# A nanobody against an anti-sigma factor antagonist

Our target is an anti-sigma factor antagonist from an Acidobacteriota bacterium.

Target sequence: MMQLEIGEKADVRIVRVKEAKLTYPNLSAFFAEVRQLVEGGTRKLLIDLSAVTYIDSASIGCLMDIYRLMQDRGGAVKLAGVQPRVETMISMTGVHKLIDLHREEGTALEAFGPAGGGKKKGKADA

Starting nanobody, numbered sequentially along the chain: QVQLVESGGGSVQAGGSLRLSCAASGQTVSTYIVGWFRQAPGKEREGVAALKASLDITYYADSVKGRFTVSLDNAKNTVYLQMNSLKPEDTALYYCAALSSSKPITIKPEEYDYWGQGTQVTVSA

Predicted complex (target, then binder):
Amino acid sequence: MMQLEIGEKADVRIVRVKEAKLTYPNLSAFFAEVRQLVEGGTRKLLIDLSAVTYIDSASIGCLMDIYRLMQDRGGAVKLAGVQPRVETMISMTGVHKLIDLHREEGTALEAFGPAGGGKKKGKADA
Amino acid sequence: QVQLVESGGGSVQAGGSLRLSCAASGQTVSTYIVGWFRQAPGKEREGVAALKASLDITYYADSVKGRFTVSLDNAKNTVYLQMNSLKPEDTALYYCAALSSSKPITIKPEEYDYWGQGTQVTVSA
């Protein structure tokens, strides 16, 4: 089972990944936890990757499905604590053009202000 | 590169059931998004269902929700489409296709990279 810590600051739900590697064997449990929060009403989601030193391509795909889920509900997702190597791996796919990456939690939380509700994408389709 | 072979097509009367198989080789199918598509004569290929095994999620076209179920048998490296309560309008050539799990789940045929040859499903009134 993937180690997650769930928190909240103001109206932002924080999911802290307590694993050094975010990889395929743990992804379905991770996605299921996020889906429960969104179905429960979460509309501002911060995923804290500060413990994460490695991410595989399937996990990047998972972040894209989380993004789609949030957009479908009129919400937003942002990443915080993104280490340089993980940032490079995510950026190689272009995901950073859709999901804001932040080195610090504080800057991610500030970005959820009235003007920073998340990046828009064209018509969603799945 | 993953290779896909569909099987299980055939003729059935309306209200009947069929199970299609998508046997994968060359790569483990669970590292892909596997979609089912169909094409009726004179129509464009359309998405039916998709499975993203890495997240344990599925997506269905509205026309098949509640009637069709997609599943995976990891040991056989095979994805199934269980089709229940079949209607004449389900008559089509059915394809499975694969897309990298680095993408979000989708039933848009233009997003898919690897395709099978298709298996015919005919549903008579």

Every structure and outcome here is computed, so treat the effects as plausible predictions that no experiment has checked.

## The CDR2 and CDR3 loops

With L to M introduced at binder position 55, predicted affinity falls sharply. L55, in CDR2, rests against the target's L27, F31, C62 and D65, a largely hydrophobic patch. With methionine, the model cannot place the binder reliably. Both residues are greasy, so the patch probably needs leucine's branched shape too.

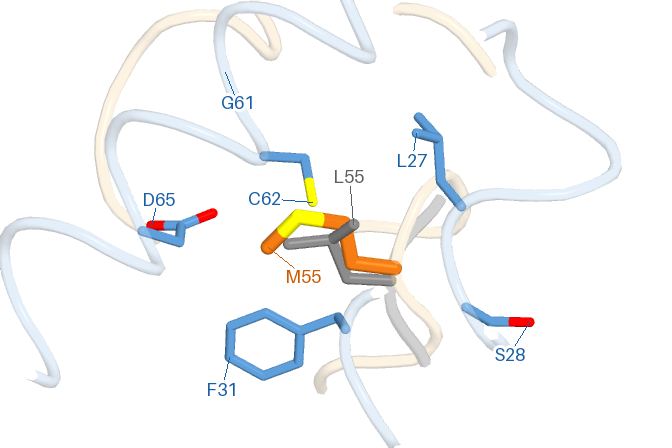
L to M at position 55 near target L27, F31, C62 and D65, with the old side chain gray, the new one orange and target residues blue. In every panel, a dashed line is a polar contact in that particular model; only those that persist from model to model count as bonds in the text.

Consider S to P at position 54 with I to L at 105, which tends to worsen predicted binding. S54 touches the target's Y24 and shares a backbone hydrogen bond with its S28, while the backbone of I105, in CDR3, bonds to target D65. The variant has no dependable pose. Proline may strain CDR2, but we cannot separate the two replacements.

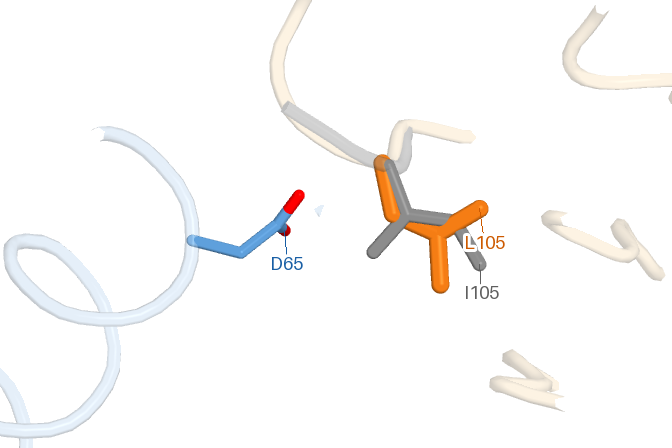
I to L at position 105 beside target D65, with the variant laid onto the earlier pose.

S to P at position 102 is unfavorable for predicted binding. This CDR3 serine sits against the target's S57, and with proline the docking becomes uncertain. Proline restricts the backbone and donates no hydrogen bonds, and either could matter here.

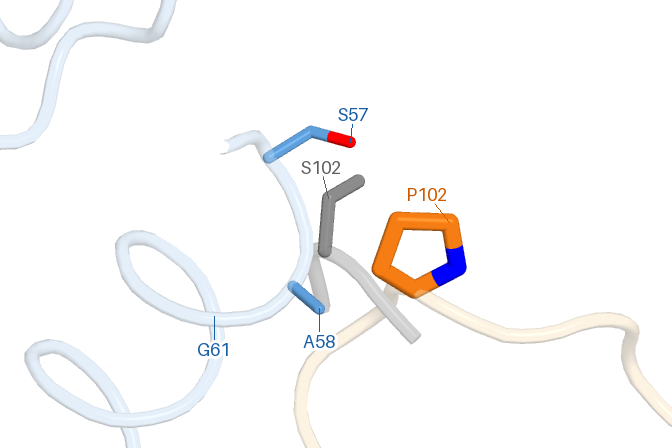
S to P at position 102 near target S57, A58 and G61.

Next we look at S to L at position 54 with S to N at 102. The prediction: enhanced binding. L54 gives up the backbone bond to target S28 but still leans on Y24, and N102 still meets target S57. Leucine plausibly offers the aromatic ring more nonpolar surface, though the credit belongs to the pair. We carry both forward.

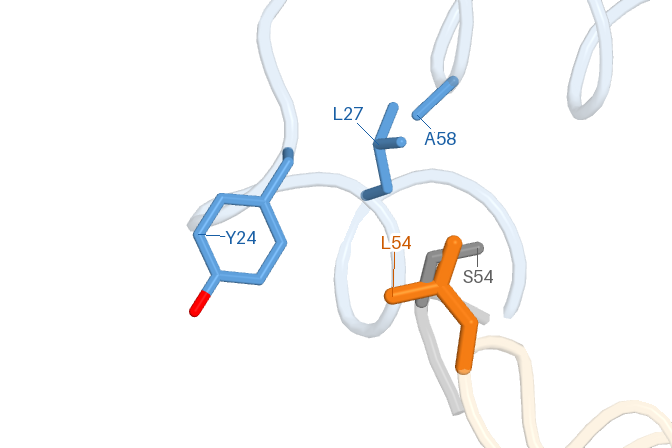
S to L at position 54 near target Y24, L27 and A58.

Y to F at position 59 and P to R at 104, placed in the best design so far, shift predicted binding very unfavorably. Binder Y59 lies against the target's R68 and hydrogen-bonds to it, and P104 rests on target M64. Afterwards, no trustworthy pose emerges. The missing hydroxyl could be responsible, as could a long, charged side chain in place of a compact ring.

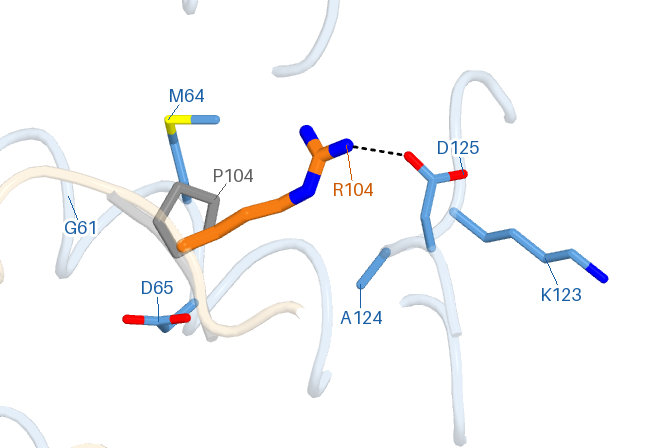
P to R at position 104 near target G61, M64, D65 and D125.

## Around the target's D65

With I to V introduced at position 33 and I to L at 105, predicted affinity holds about steady. Neither residue at 33, in CDR1, touches the target consistently. The backbone at 105 keeps its bond to target D65 and loses one to R68, while binder P104 gains contact with D65. A position working through its backbone may tolerate a similar side chain. We keep neither replacement.

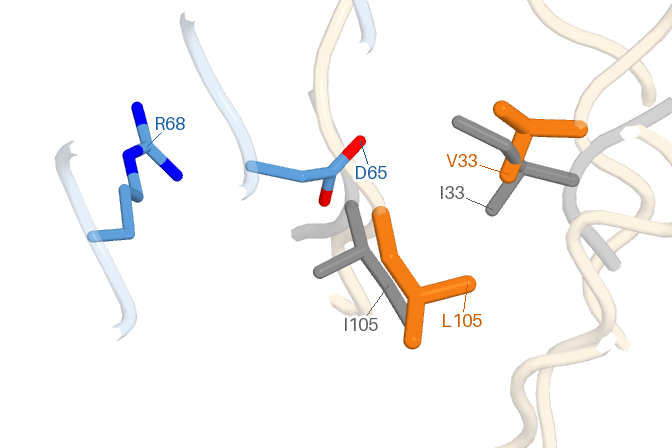
I to L at position 105 and I to V at 33, with target D65 and R68.

Consider K to S at position 52, which tends to worsen predicted binding greatly. K52, in CDR2, forms a salt bridge with the target's D65. Serine has neither the charge nor the reach, and the model no longer settles on a pose. This single change suggests the salt bridge is an anchor.

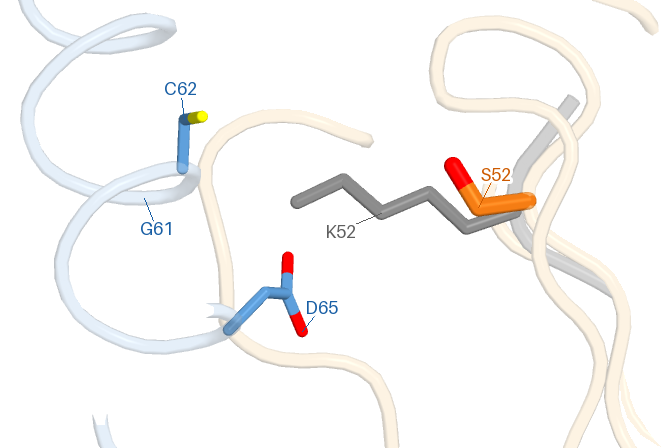
K to S at position 52 near target G61, C62 and D65, with the variant laid onto the earlier pose.

K to N at position 103 is favorable for predicted binding. The CDR3 lysine only grazes target D65, and the asparagine only brushes G61 and D65. Binder I105 even loses its backbone bond to target R68, so the contacts do not explain the gain. N103 joins the best design so far.

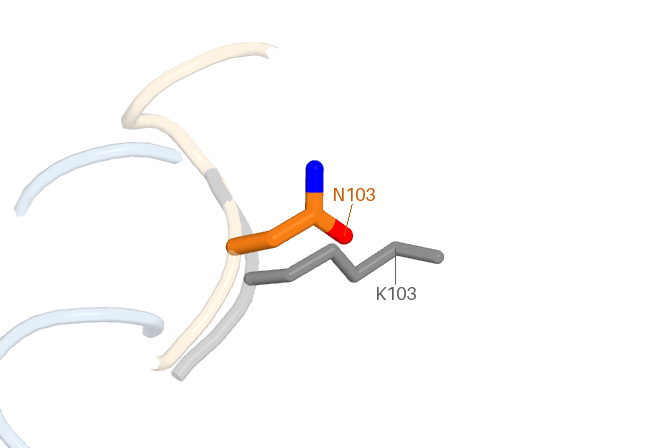
K to N at position 103, with no target residue close enough to draw.

Now take P to F at position 104 with I to L at 105. The prediction: much reduced binding. Where proline touched the target's M64, phenylalanine also reaches Y67, R68 and L98. Binder T31 gains packing on target Y24, and K52 on D65. But position 105 loses its backbone bond to D65, and binder N102 loses the packing and hydrogen bond it had by now made with target A58. Since leucine at 105 was tolerated earlier, I suspect the bulky ring displaces the loop. Added contacts need not make a better interface.

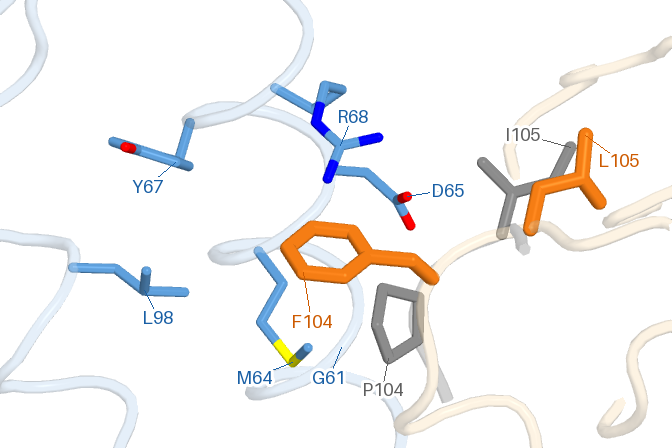
P to F at position 104 and I to L at 105, near target M64, D65, Y67, R68 and L98.

K to A at position 52 and K to V at 108, placed in the best design so far, shift predicted binding strongly for the worse. K52 bridged to target D65, and K108, in CDR3, lay against D125 near the target's C terminus. The variant finds no convincing pose. This fits the serine result at 52, although valine may contribute.

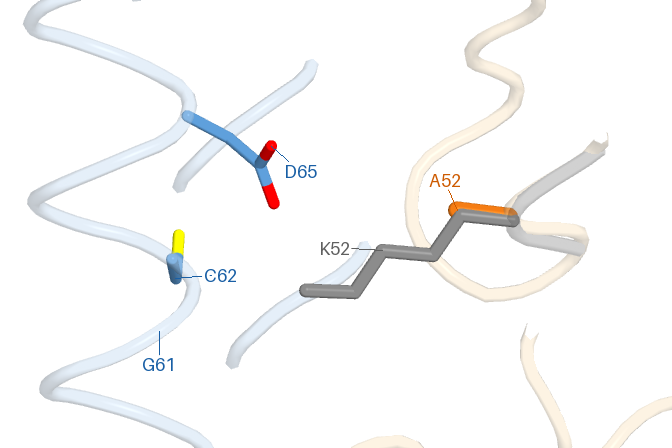
K to A at position 52 near target G61, C62 and D65, with the variant laid onto the earlier pose.

With L to H introduced at position 55 and N to E at 103, predicted affinity drops steeply. The pose becomes unreliable. Histidine brings a polar ring to leucine's patch of target L27, F31 and C62, and glutamate puts a negative charge where asparagine skimmed target G61 and the acidic D65. Either could be costly.

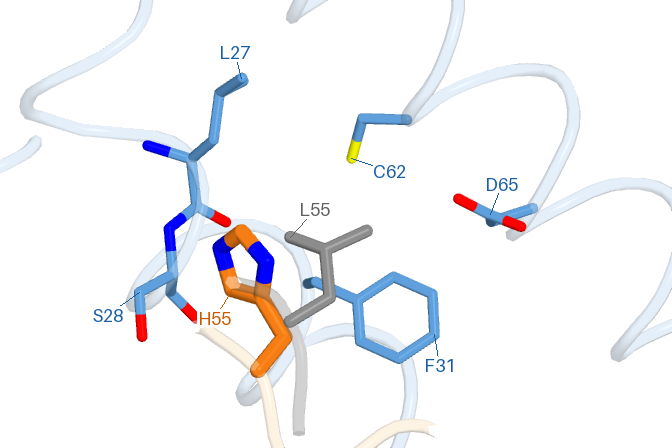
L to H at position 55 near target L27, F31, C62 and D65, with the variant laid onto the earlier pose.

## The target's Y24 and A58

Consider L to A at position 54, which tends to weaken predicted binding severely. Leucine lay against the target's Y24, whereas alanine just skims S28. Binder N102 also loses its hydrogen bond to the backbone of target A58. Leucine's bulk apparently helps seat both loops in this design.

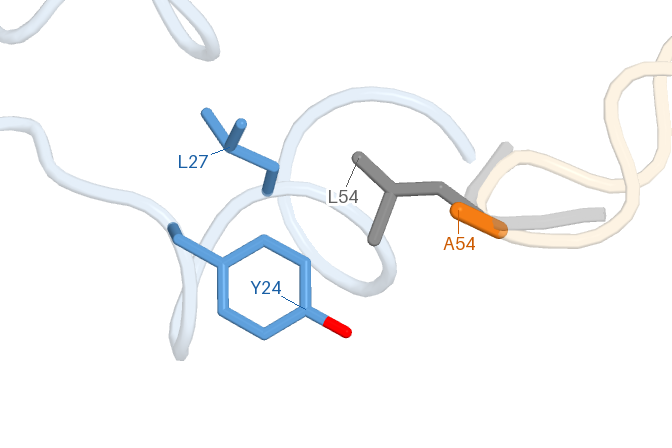
L to A at position 54 near target Y24 and L27.

T to R at position 31 is favorable for predicted binding. This CDR1 threonine hardly reaches the target's Y24, while arginine packs against it. A long side chain with a flat, charged tip suits an aromatic ring, which may explain the gain. We carry R31 forward.

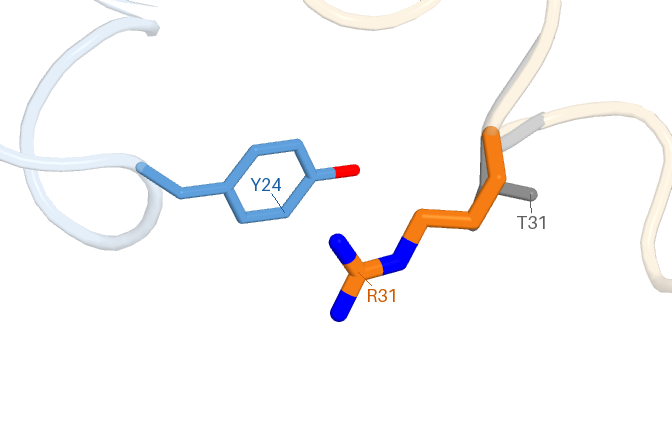
T to R at position 31 beside target Y24.

We turn to N to L at position 102. The prediction: greatly reduced binding. Leucine still touches target S57 and A58, but asparagine's hydrogen bond to the A58 backbone is gone. Binder Y59 and I105 regain contact with target R68, without making up the loss. Since the two side chains are similar in size, the polar amide is probably what counts.

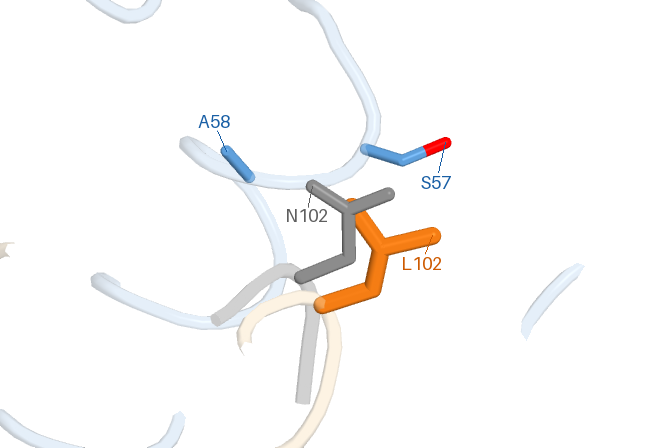
N to L at position 102 beside target S57 and A58.

## CDR2 and its neighboring loops

D to G at position 56, placed in the best design so far, shifts predicted binding far downward. The backbone of D56 hydrogen-bonds to the target's R35. With glycine, the binder docks differently, bonding backbone to backbone with target L4. Glycine's flexibility may loosen the shape of CDR2.

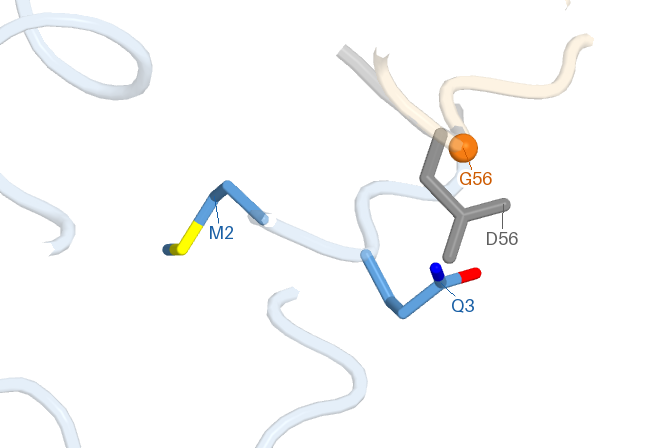
D to G at position 56 near target M2 and Q3, with the old binder laid onto the new pose.

With R to K introduced at position 31 and N to K at 102, predicted affinity falls a long way. The binder changes pose. Position 31 leaves target Y24 and finds no stable partner, while 102 trades target S57 and A58 for a backbone bond to Q36. Losing N102 was costly before, so we cannot judge lysine at 31 by itself.

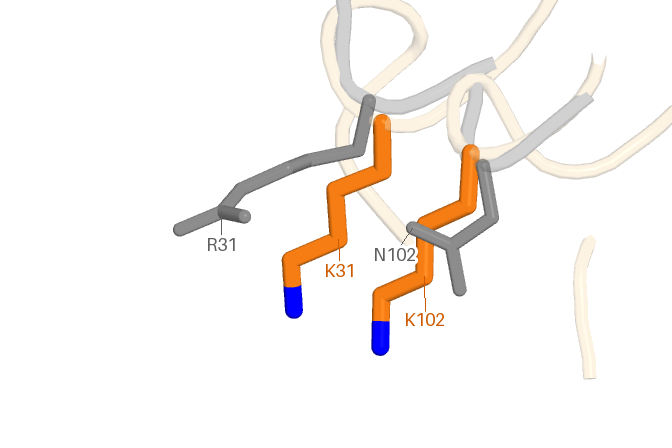
N to K at position 102 and R to K at 31, with the old binder laid onto the new pose and no target residue close enough to draw.

Consider L to K at position 55, which tends to worsen predicted binding dramatically. Leucine's packing on target L27, F31, C62 and D65 disappears, along with its backbone bond to R35. The binder moves, leaving lysine in faint contact with the target's M1 and M2. Burying a charge in that patch is presumably too expensive.

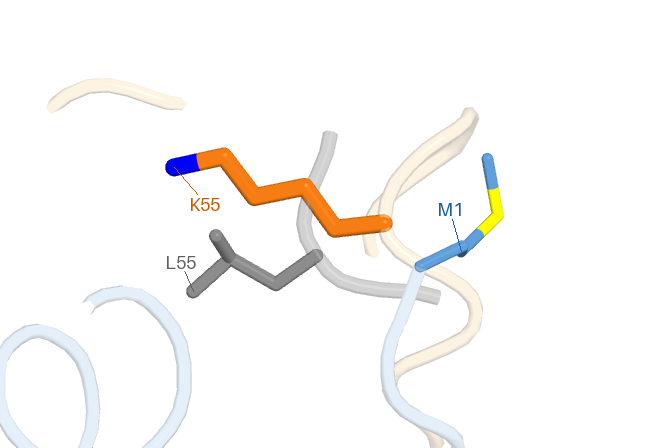
L to K at position 55 near target M1, with the old binder laid onto the new pose.

## What this target wants

The best design overall carries T to R at position 31, S to L at 54, S to N at 102 and K to N at 103. Its interface is modelled with confidence, and it is predicted to bind far better than the starting nanobody.

Final sequence: QVQLVESGGGSVQAGGSLRLSCAASGQTVSRYIVGWFRQAPGKEREGVAALKALLDITYYADSVKGRFTVSLDNAKNTVYLQMNSLKPEDTALYYCAALSSNNPITIKPEEYDYWGQGTQVTVSA

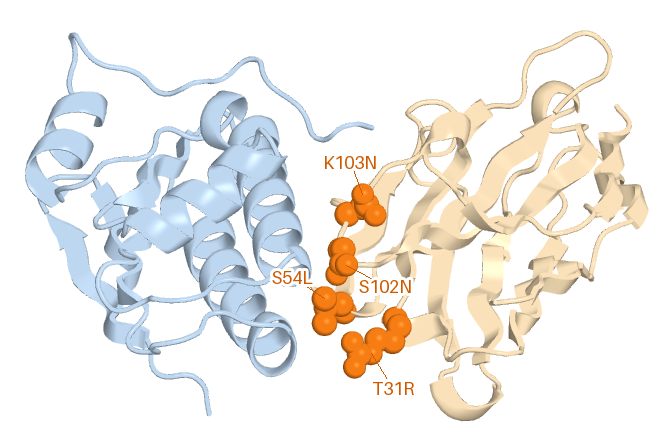
The final complex, with the target pale blue, the binder pale orange and side chains that differ from the start as orange spheres.

The predictions favor a CDR2 that grips the target's helical face. They call for lysine at binder position 52 to pair with target D65, and leucine at 55 to cover L27, F31 and C62. Beside these, binder D56 bonds through its backbone to target R35, and I57 rests on F31 and D65. The target's Y24 is best served by leucine at 54 and arginine at 31.

In CDR3, they favor asparagine at 102 for its hydrogen bond to the target's A58 backbone, and asparagine at 103 for less clear reasons. They also favor keeping compact proline at 104 against target M64, and the backbone of 105 within reach of D65.

They advise against removing the charge at 52, shrinking 54 to alanine, putting glycine at 56, or using proline or leucine at 102. At 55, even methionine is disfavored. Large side chains at 104 and lysine at 102 look risky too, though they were tested only alongside other replacements.